The target was a ribonuclease P protein component from a Flavobacteriales bacterium.

Target sequence: MSKHTFGKSHRLKSKKQIEWLFVEGNSFIEFPLRVVWLCTEATESSVQIAFSISKKSLPKAVHRNHVKRLLRDSYRRQNQALKSMVHEKGKQLQMMFIFLDKQLWKYHDLDNKISVTLKRLQEEL

Starting nanobody, numbered sequentially along the chain: QVQLQESGGGLVQPGGSLRLSCAASGFIESLYLYRWYRQAPGEEREFVAFIDLLLDRTNYADSVKGRFTISRDNGKNTLYLQMNSLKPEDTAVYFCVAIDRDNNKSWGQGTQVTVSS

Modelled complex:
Amino acid sequence: MSKHTFGKSHRLKSKKQIEWLFVEGNSFIEFPLRVVWLCTEATESSVQIAFSISKKSLPKAVHRNHVKRLLRDSYRRQNQALKSMVHEKGKQLQMMFIFLDKQLWKYHDLDNKISVTLKRLQEEL
Amino acid sequence: QVQLQESGGGLVQPGGSLRLSCAASGFIESLYLYRWYRQAPGEEREFVAFIDLLLDRTNYADSVKGRFTISRDNGKNTLYLQMNSLKPEDTAVYFCVAIDRDNNKSWGQGTQVTVSS
Repeated sequence: MSKHTFGKSHRLKSKKQIEWLFVEGNSFIEFPLRVVWLCTEATESSVQIAFSISKKSLPKAVHRNHVKRLLRDSYRRQNQALKSMVHEKGKQLQMMFIFLDKQLWKYHDLDNKISVTLKRLQEEL
Repeated sequence: QVQLQESGGGLVQPGGSLRLSCAASGFIESLYLYRWYRQAPGEEREFVAFIDLLLDRTNYADSVKGRFTISRDNGKNTLYLQMNSLKPEDTAVYFCVAIDRDNNKSWGQGTQVTVSS
């Protein structure tokens, strides 16, 4: 089991998967994040995530890439409890974290929001 | 609490049009996602369309693309489903659903649409 890594098997990349997530998924807001997620039964458990920041929120690509990197780094560092729970429950979890704010956030503040968001997700499972 | 009331259903001939409305009342400030579903007798509830107010996105089931349009009147807190080129297969009870920031879903009671000659 890889700790603190973000690999190909952990990315939600399929256009069809993303469309299905928005049609069937659950959603909550833990500002500055909107979380869209879908949890299903699976023969092999997995956790897949995508991070999204729209041009409407942050018009400059350098800012969007910066926020995306911070979110990925924070998630990677904190995702073990969520992954363990999904594995033990025999589930597949697909999710998207969407940054809603029009201002950059410091890493520490985003890190705290990721922590709260992941705990809330575990309560929803 | 959020309350939803659908209207605009009825009997229409094939090829005809109807406009469904879904009026939202109560604590509506936290709502940001609306969906239309439909259910024909003896079938499972089927997704029709959604509008996501935070992302300014709409999407449609393949079976209704090009014929149905979802929209919202921001000033009146009313969701619409414009249904054109109706077919007998569109016969169903149509439900609107509103979703708030905490994933609480509020459903309307449904409005019957019947497409027959």

All structures and outcomes here came from computational prediction, and none was measured in an experiment.

## Mutant 1

The starting nanobody, the first parent sequence, received aspartate in place of Tyr32, isoleucine in place of Leu54 and glutamate in place of Arg101. The changes were predicted to be tolerated, with no net gain. Asp32 traded packing against the target's Ile29 and Arg34 for a salt bridge to Arg34, while Ile54 shifted from Ile29 to Arg34. Glu101 kept the backbone hydrogen bond to target Ile29, which needs no particular side chain.

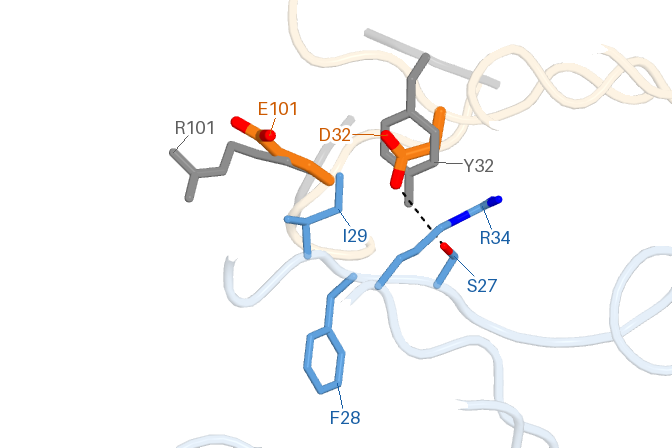
Aspartate in place of Tyr32 and glutamate in place of Arg101 near Ser27, Ile29 and Arg34, with old side chains gray, new ones orange and target residues blue. Each close-up shows one of several predicted models, with close polar atoms joined by dashes; the text counts only contacts that most of the models share.

## Mutant 2

With valine in place of Phe50 and serine in place of Asn103, the nanobody underperformed badly in silico. It could not be placed reliably on the target. Phe50 had rested against the target's Phe22 and Val23, and Asn103 against Asn26 and Ser27, so either smaller side chain may have left a gap.

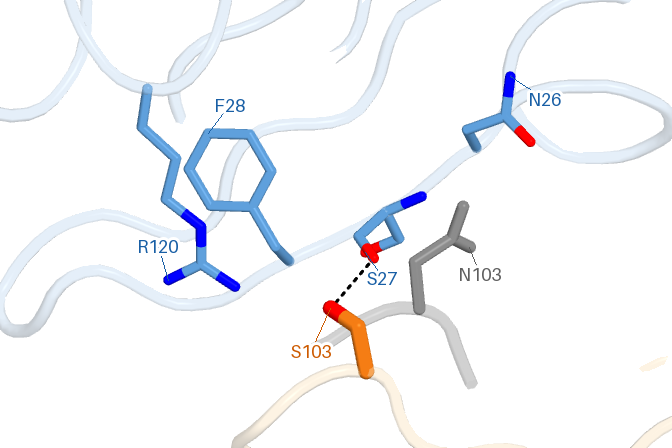
Serine in place of Asn103, near target Asn26 and Ser27.

## Mutant 3

Aspartate in place of Leu55 and lysine in place of Asp100 brought a large predicted loss. No dependable binding mode emerged. Leu55 had met the target's Phe22 and Ile98, a hydrophobic patch likely to disfavor a charge. Asp100 had only grazed target Ser27, but its charge reversal could also have mattered.

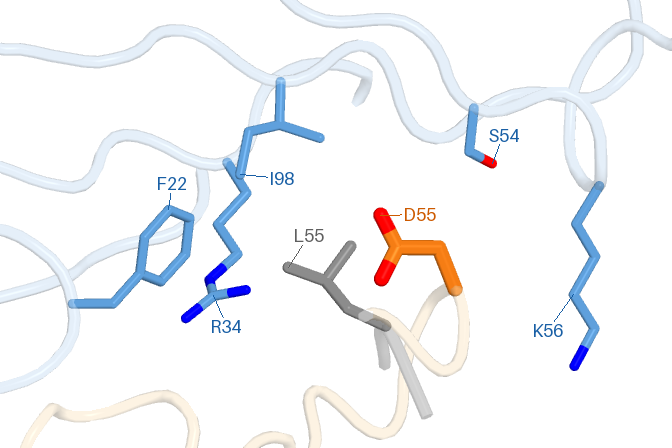
Aspartate in place of Leu55, near target Phe22 and Ile98.

## Mutant 4

Phenylalanine in place of Tyr32, lysine in place of Arg101 and serine in place of Asp102 left predicted binding about level. Phe32 kept the packing but lost the hydrogen bond to target Ser27, and Ser102 lost the salt bridge to target Arg120. Neither bond seemed essential here. Lys101 preserved the contacts with target Ile29.

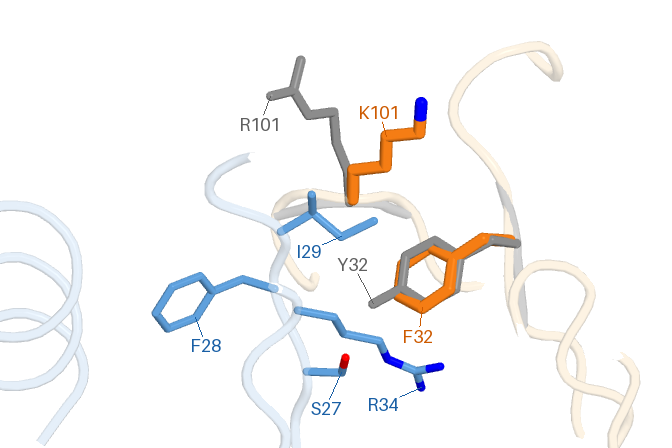
Phenylalanine in place of Tyr32 and lysine in place of Arg101, near target Ser27, Ile29 and Arg34.

## Mutant 5

Threonine in place of Ile28, asparagine in place of Ile99 and lysine in place of Arg101 gave a predicted gain. Binder positions 28 and 99 had no stable target contact before or after, and Lys101 met target Ile29 as arginine had, so the contacts did not explain the result. This mutant became the parent sequence.

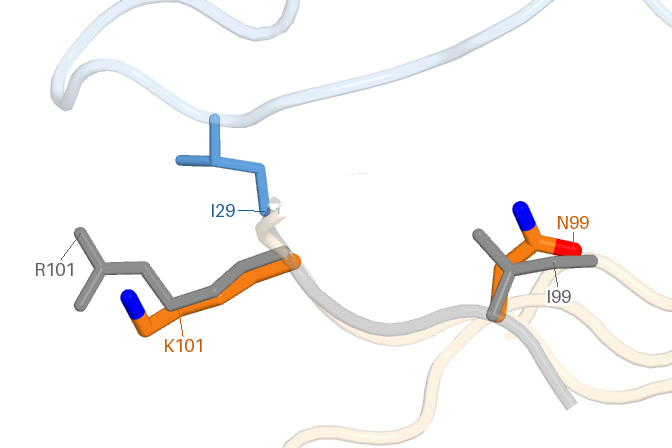
Lysine in place of Arg101 and asparagine in place of Ile99, with target Ile29.

## Mutant 6

With histidine in place of Arg35, isoleucine in place of Phe50 and valine in place of Leu54, the modelled interface deteriorated. Arg35 had hydrogen-bonded to the target backbone at Phe22, Val23 and Gly25, which histidine was probably too short to do. Ile50 only brushed target Phe22, and Val54 moved from target Ile29 to Leu100. The loss could not be assigned to one change.

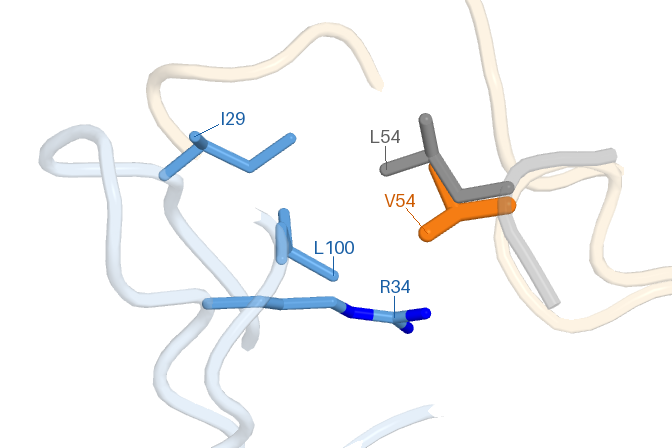
Valine in place of Leu54, near target Ile29, Arg34 and Leu100.

## Mutant 7

Methionine in place of Asp52 and histidine in place of Asn59 were predicted to be severely damaging. The model found no convincing complex. Neutral methionine could not reproduce the salt bridge to target Arg34, a plausible cause, since Asn59 had made only glancing contact with target Glu19 and Val23.

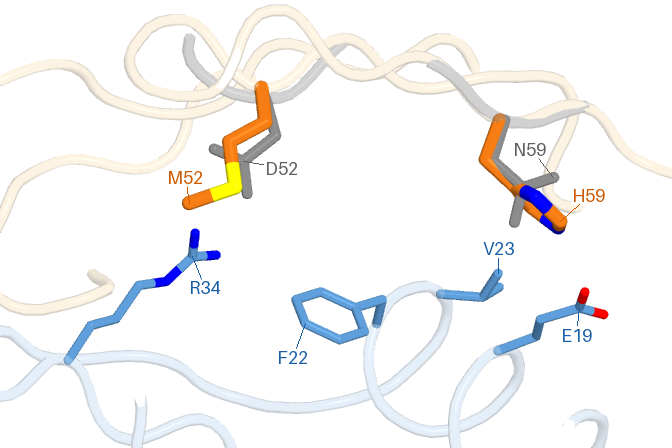
Methionine in place of Asp52 and histidine in place of Asn59, overlaid on the parent pose near target Glu19, Val23 and Arg34.

## Mutant 8

A mutant with glutamine in place of Asp102 and serine in place of Asn103 was predicted to bind far more weakly. Its position on the target was uncertain. The salt bridge to target Arg120 had been dispensable in mutant 4, so suspicion fell on losing Asn103's fit against target Asn26 and Ser27, although that change was never tested alone.

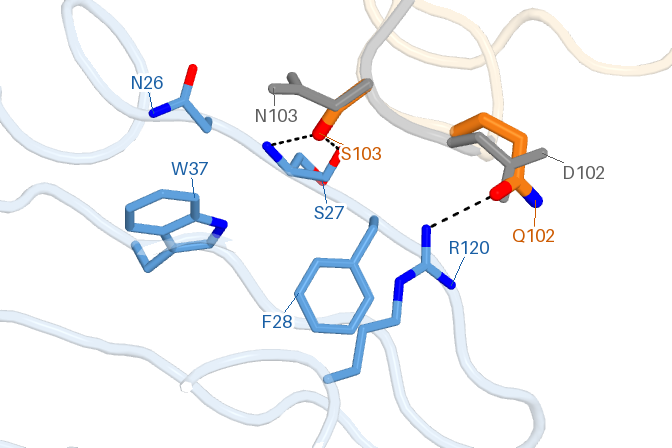
Glutamine in place of Asp102 and serine in place of Asn103, near target Asn26, Ser27 and Arg120.

## Mutant 9

Carrying isoleucine in place of Tyr32 and histidine in place of Asn99, the nanobody outperformed the parent sequence in silico. The contacts offered no reason: Ile32 gave up tyrosine's hydrogen bond and only skimmed the target's Ser27, Ile29 and Arg34, while His99 made no lasting target contact. Both changes were carried forward.

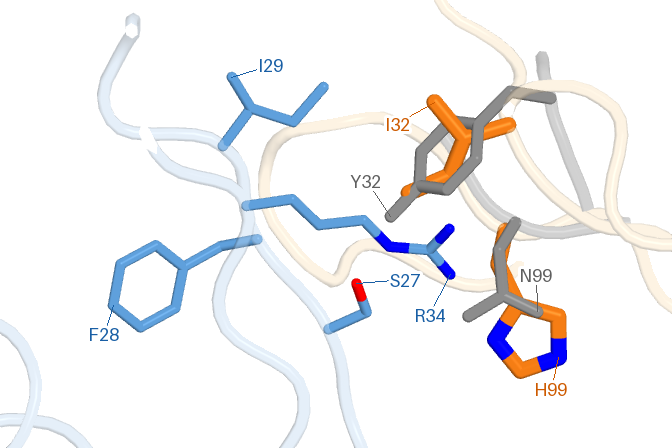
Isoleucine in place of Tyr32 and histidine in place of Asn99, with target Ser27, Ile29 and Arg34.

## Mutant 10

Glutamate in place of Asp52, alanine in place of Asp100 and glutamate in place of Asp102 caused a steep predicted loss. No trustworthy arrangement was found. The glutamates kept the charge needed to pair with target Arg34 and Arg120, so their extra length, or the removal of the binder's Asp100, may have been responsible.

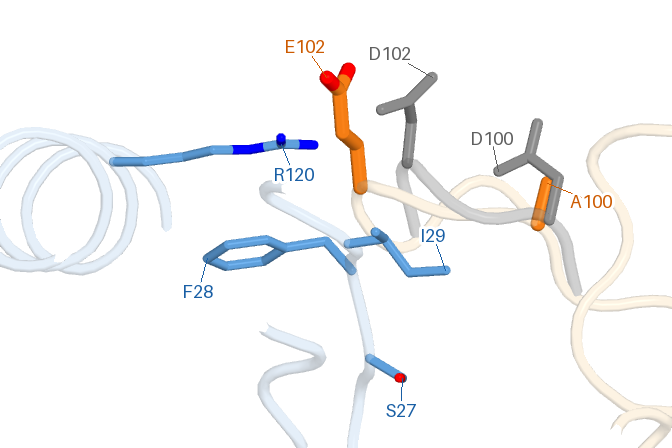
Alanine in place of Asp100 and glutamate in place of Asp102, overlaid on the parent pose near target Ser27 and Arg120.

## Mutant 11

The modelled interface deteriorated sharply with valine in place of Ile32, serine in place of Arg35 and phenylalanine in place of Asp102. The complex was too uncertain to read. Serine probably could not reach the target backbone that Arg35 had bonded to, and Phe102 put an uncharged ring where a salt bridge to target Arg120 had been.

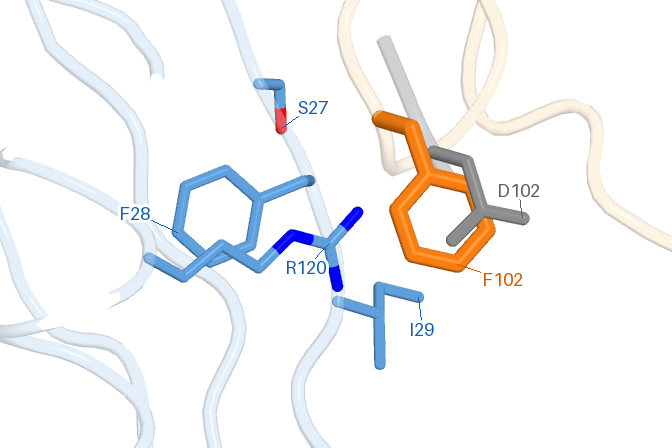
Phenylalanine in place of Asp102, overlaid on the parent pose near target Phe28 and Arg120.

## Mutant 12

Valine in place of Ile32, phenylalanine in place of Leu54 and proline in place of Asn103 were predicted to weaken binding greatly. The nanobody found no reliable placement. Proline lacks a backbone NH and may have disrupted Asn103's pairing with target Ser27, while Phe54 may have crowded target Arg34.

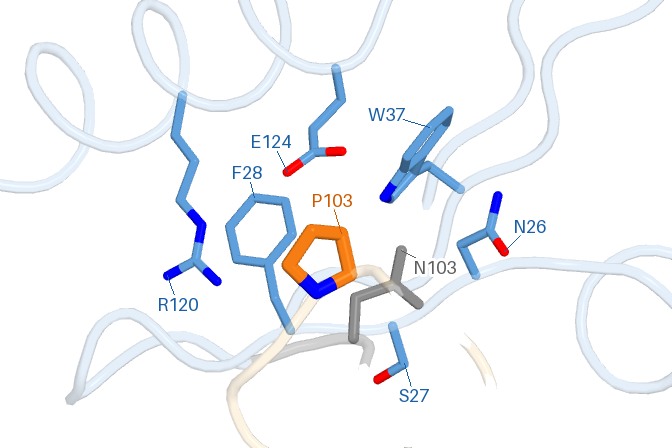
Proline in place of Asn103, near target Asn26 and Ser27.

## Mutant 13

With aspartate in place of Phe50, glutamate in place of Asp52 and proline in place of Leu54, the mutant fell far behind in silico. No credible complex remained. Likely liabilities were a charge facing the target's hydrophobic Phe22 and Val23, a longer partner for its Arg34, and a proline constraining the binder's CDR2 loop.

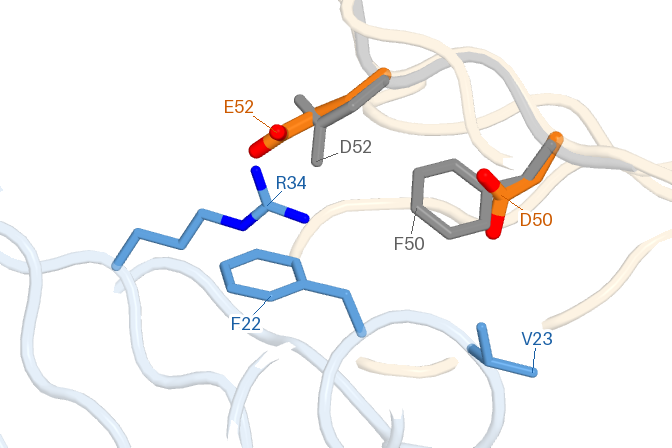
Aspartate in place of Phe50 and glutamate in place of Asp52, overlaid on the parent pose near target Phe22, Val23 and Arg34.

## Mutant 14

Arginine in place of Asn59 and glutamate in place of Asp102 produced a predicted loss. Glu102 retained the salt bridge to target Arg120, and Arg59 only brushed target Glu19 despite their opposite charges. These similar contacts left the decline unexplained.

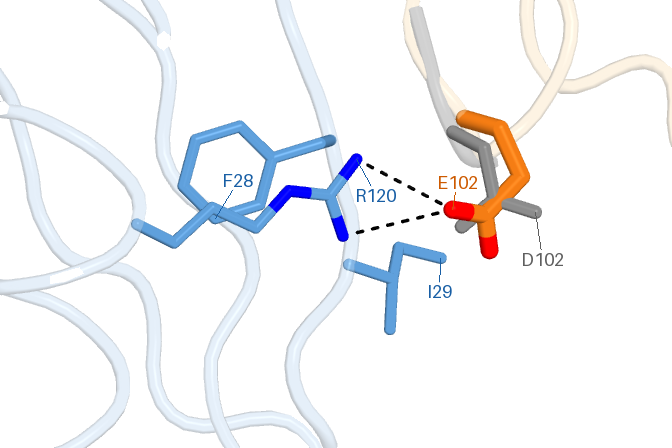
Glutamate in place of Asp102, near target Phe28, Ile29 and Arg120.

## Mutant 15

Tyrosine in place of Leu55 and threonine in place of Asp56 were predicted to be highly damaging. Tyr55 still met target Ile98 but no longer Phe22, and Thr56 lost the salt bridge to target Lys56. Either loss could have outweighed the new packing of the binder's Asn59 against target Val23.

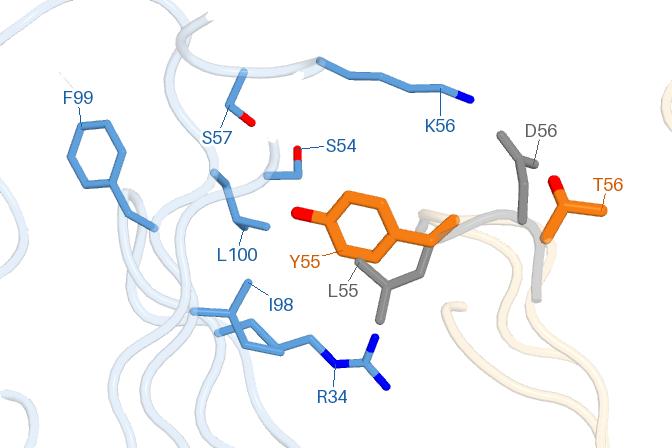
Tyrosine in place of Leu55 and threonine in place of Asp56, near target Lys56 and Ile98.

## Mutant 16

Isoleucine in place of Leu54, made alone, was predicted to be advantageous. Leucine had leaned on target Arg34, whereas isoleucine settled against target Ile29 and Leu100, probably a better hydrophobic match. The binder's Asn103 also gained a hydrogen bond to target Glu124. The same change had brought no net gain amid others in mutant 1, but here it entered the parent sequence.

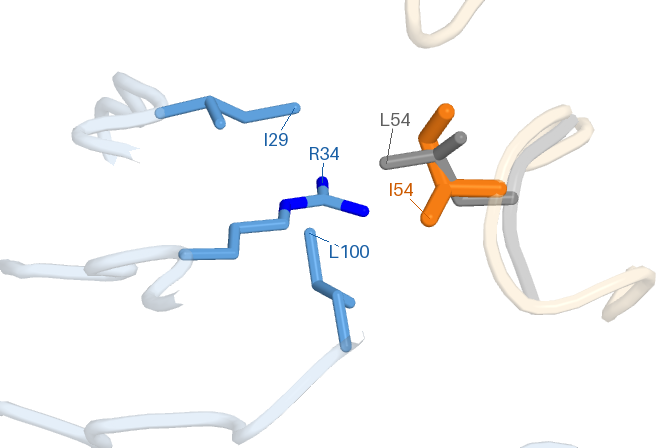
Isoleucine in place of Leu54, near target Ile29, Arg34 and Leu100.

## Mutant 17

Lysine in place of Arg57 made little difference in silico. A faint contact with target Phe22 disappeared, as did the bond from the binder's Asn103 to target Glu124, suggesting that neither contributed much. The change was not kept.

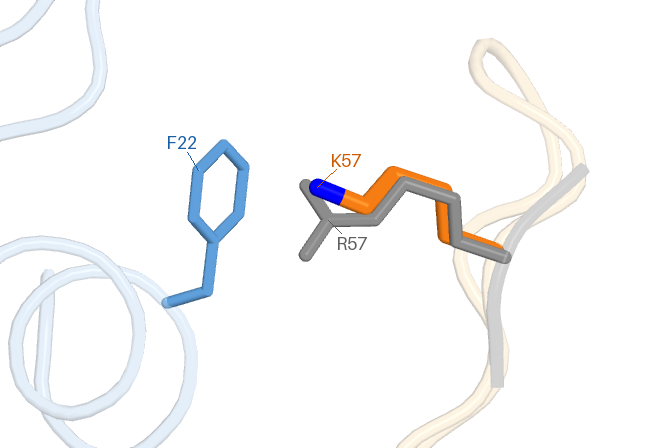
Lysine in place of Arg57, with target Phe22.

## Mutant 18

With lysine in place of Asn59 and aspartate in place of Asn103, the nanobody was predicted to bind much more weakly. Lys59 turned a hydrogen bond with target Glu19 into a salt bridge. Asp103 held on to target Asn26 and Ser27 but lost the bond to Glu124. Losing that bond had been harmless in mutant 17, so repulsion from Glu124 or a cost of Lys59 seemed likelier.

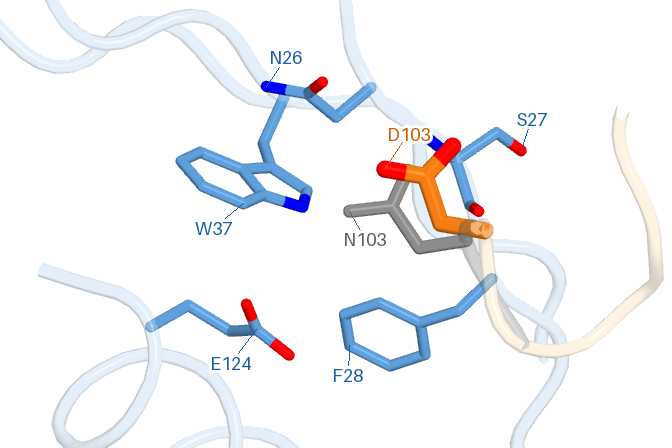
Aspartate in place of Asn103, near target Asn26, Ser27 and Glu124.

## What the predictions favored

The best design was mutant 16, which carried Thr28, Ile32, Ile54, His99 and Lys101. It had a confidently modelled interface and was predicted to bind far more tightly than the starting nanobody.

Final sequence: QVQLQESGGGLVQPGGSLRLSCAASGFTESLILYRWYRQAPGEEREFVAFIDLILDRTNYADSVKGRFTISRDNGKNTLYLQMNSLKPEDTAVYFCVAHDKDNNKSWGQGTQVTVSS

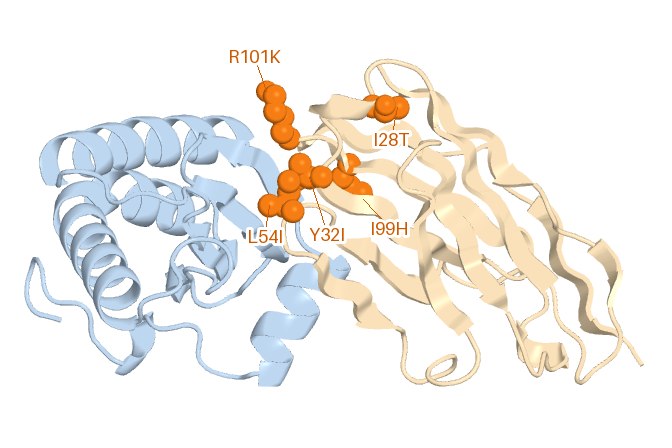
The final complex, with the target pale blue, the binder pale orange and side chains that differ from the start as orange spheres.

The predictions favored hydrophobic cover for the target's nonpolar residues: binder Phe47 and Phe50 around Val23 and Phe22, Leu55 against Phe22 and Ile98, and Ile54 against Ile29 and Leu100. Among polar contacts, they favored the long Arg35 reaching the target backbone, and Asp52 and Asp56 pairing with target Arg34 and Lys56. In CDR3, binder residues 101 and 103 paired through their backbones with target Ile29 and Ser27, and Lys105 bonded to target Asn26. Position 101 accepted either charge, whereas 103 did best as asparagine. Position 32 was permissive, and Asp102's salt bridge to target Arg120 appeared optional, although every mutant with a larger residue there underperformed.

The predictions argued against charges facing the hydrophobic patches, shrinking binder residue 35 or 50, proline at 54 or 103, and replacing Asp52, Asn59, Asp100 or Asn103. These warnings came from combined changes, so the share of each remained uncertain.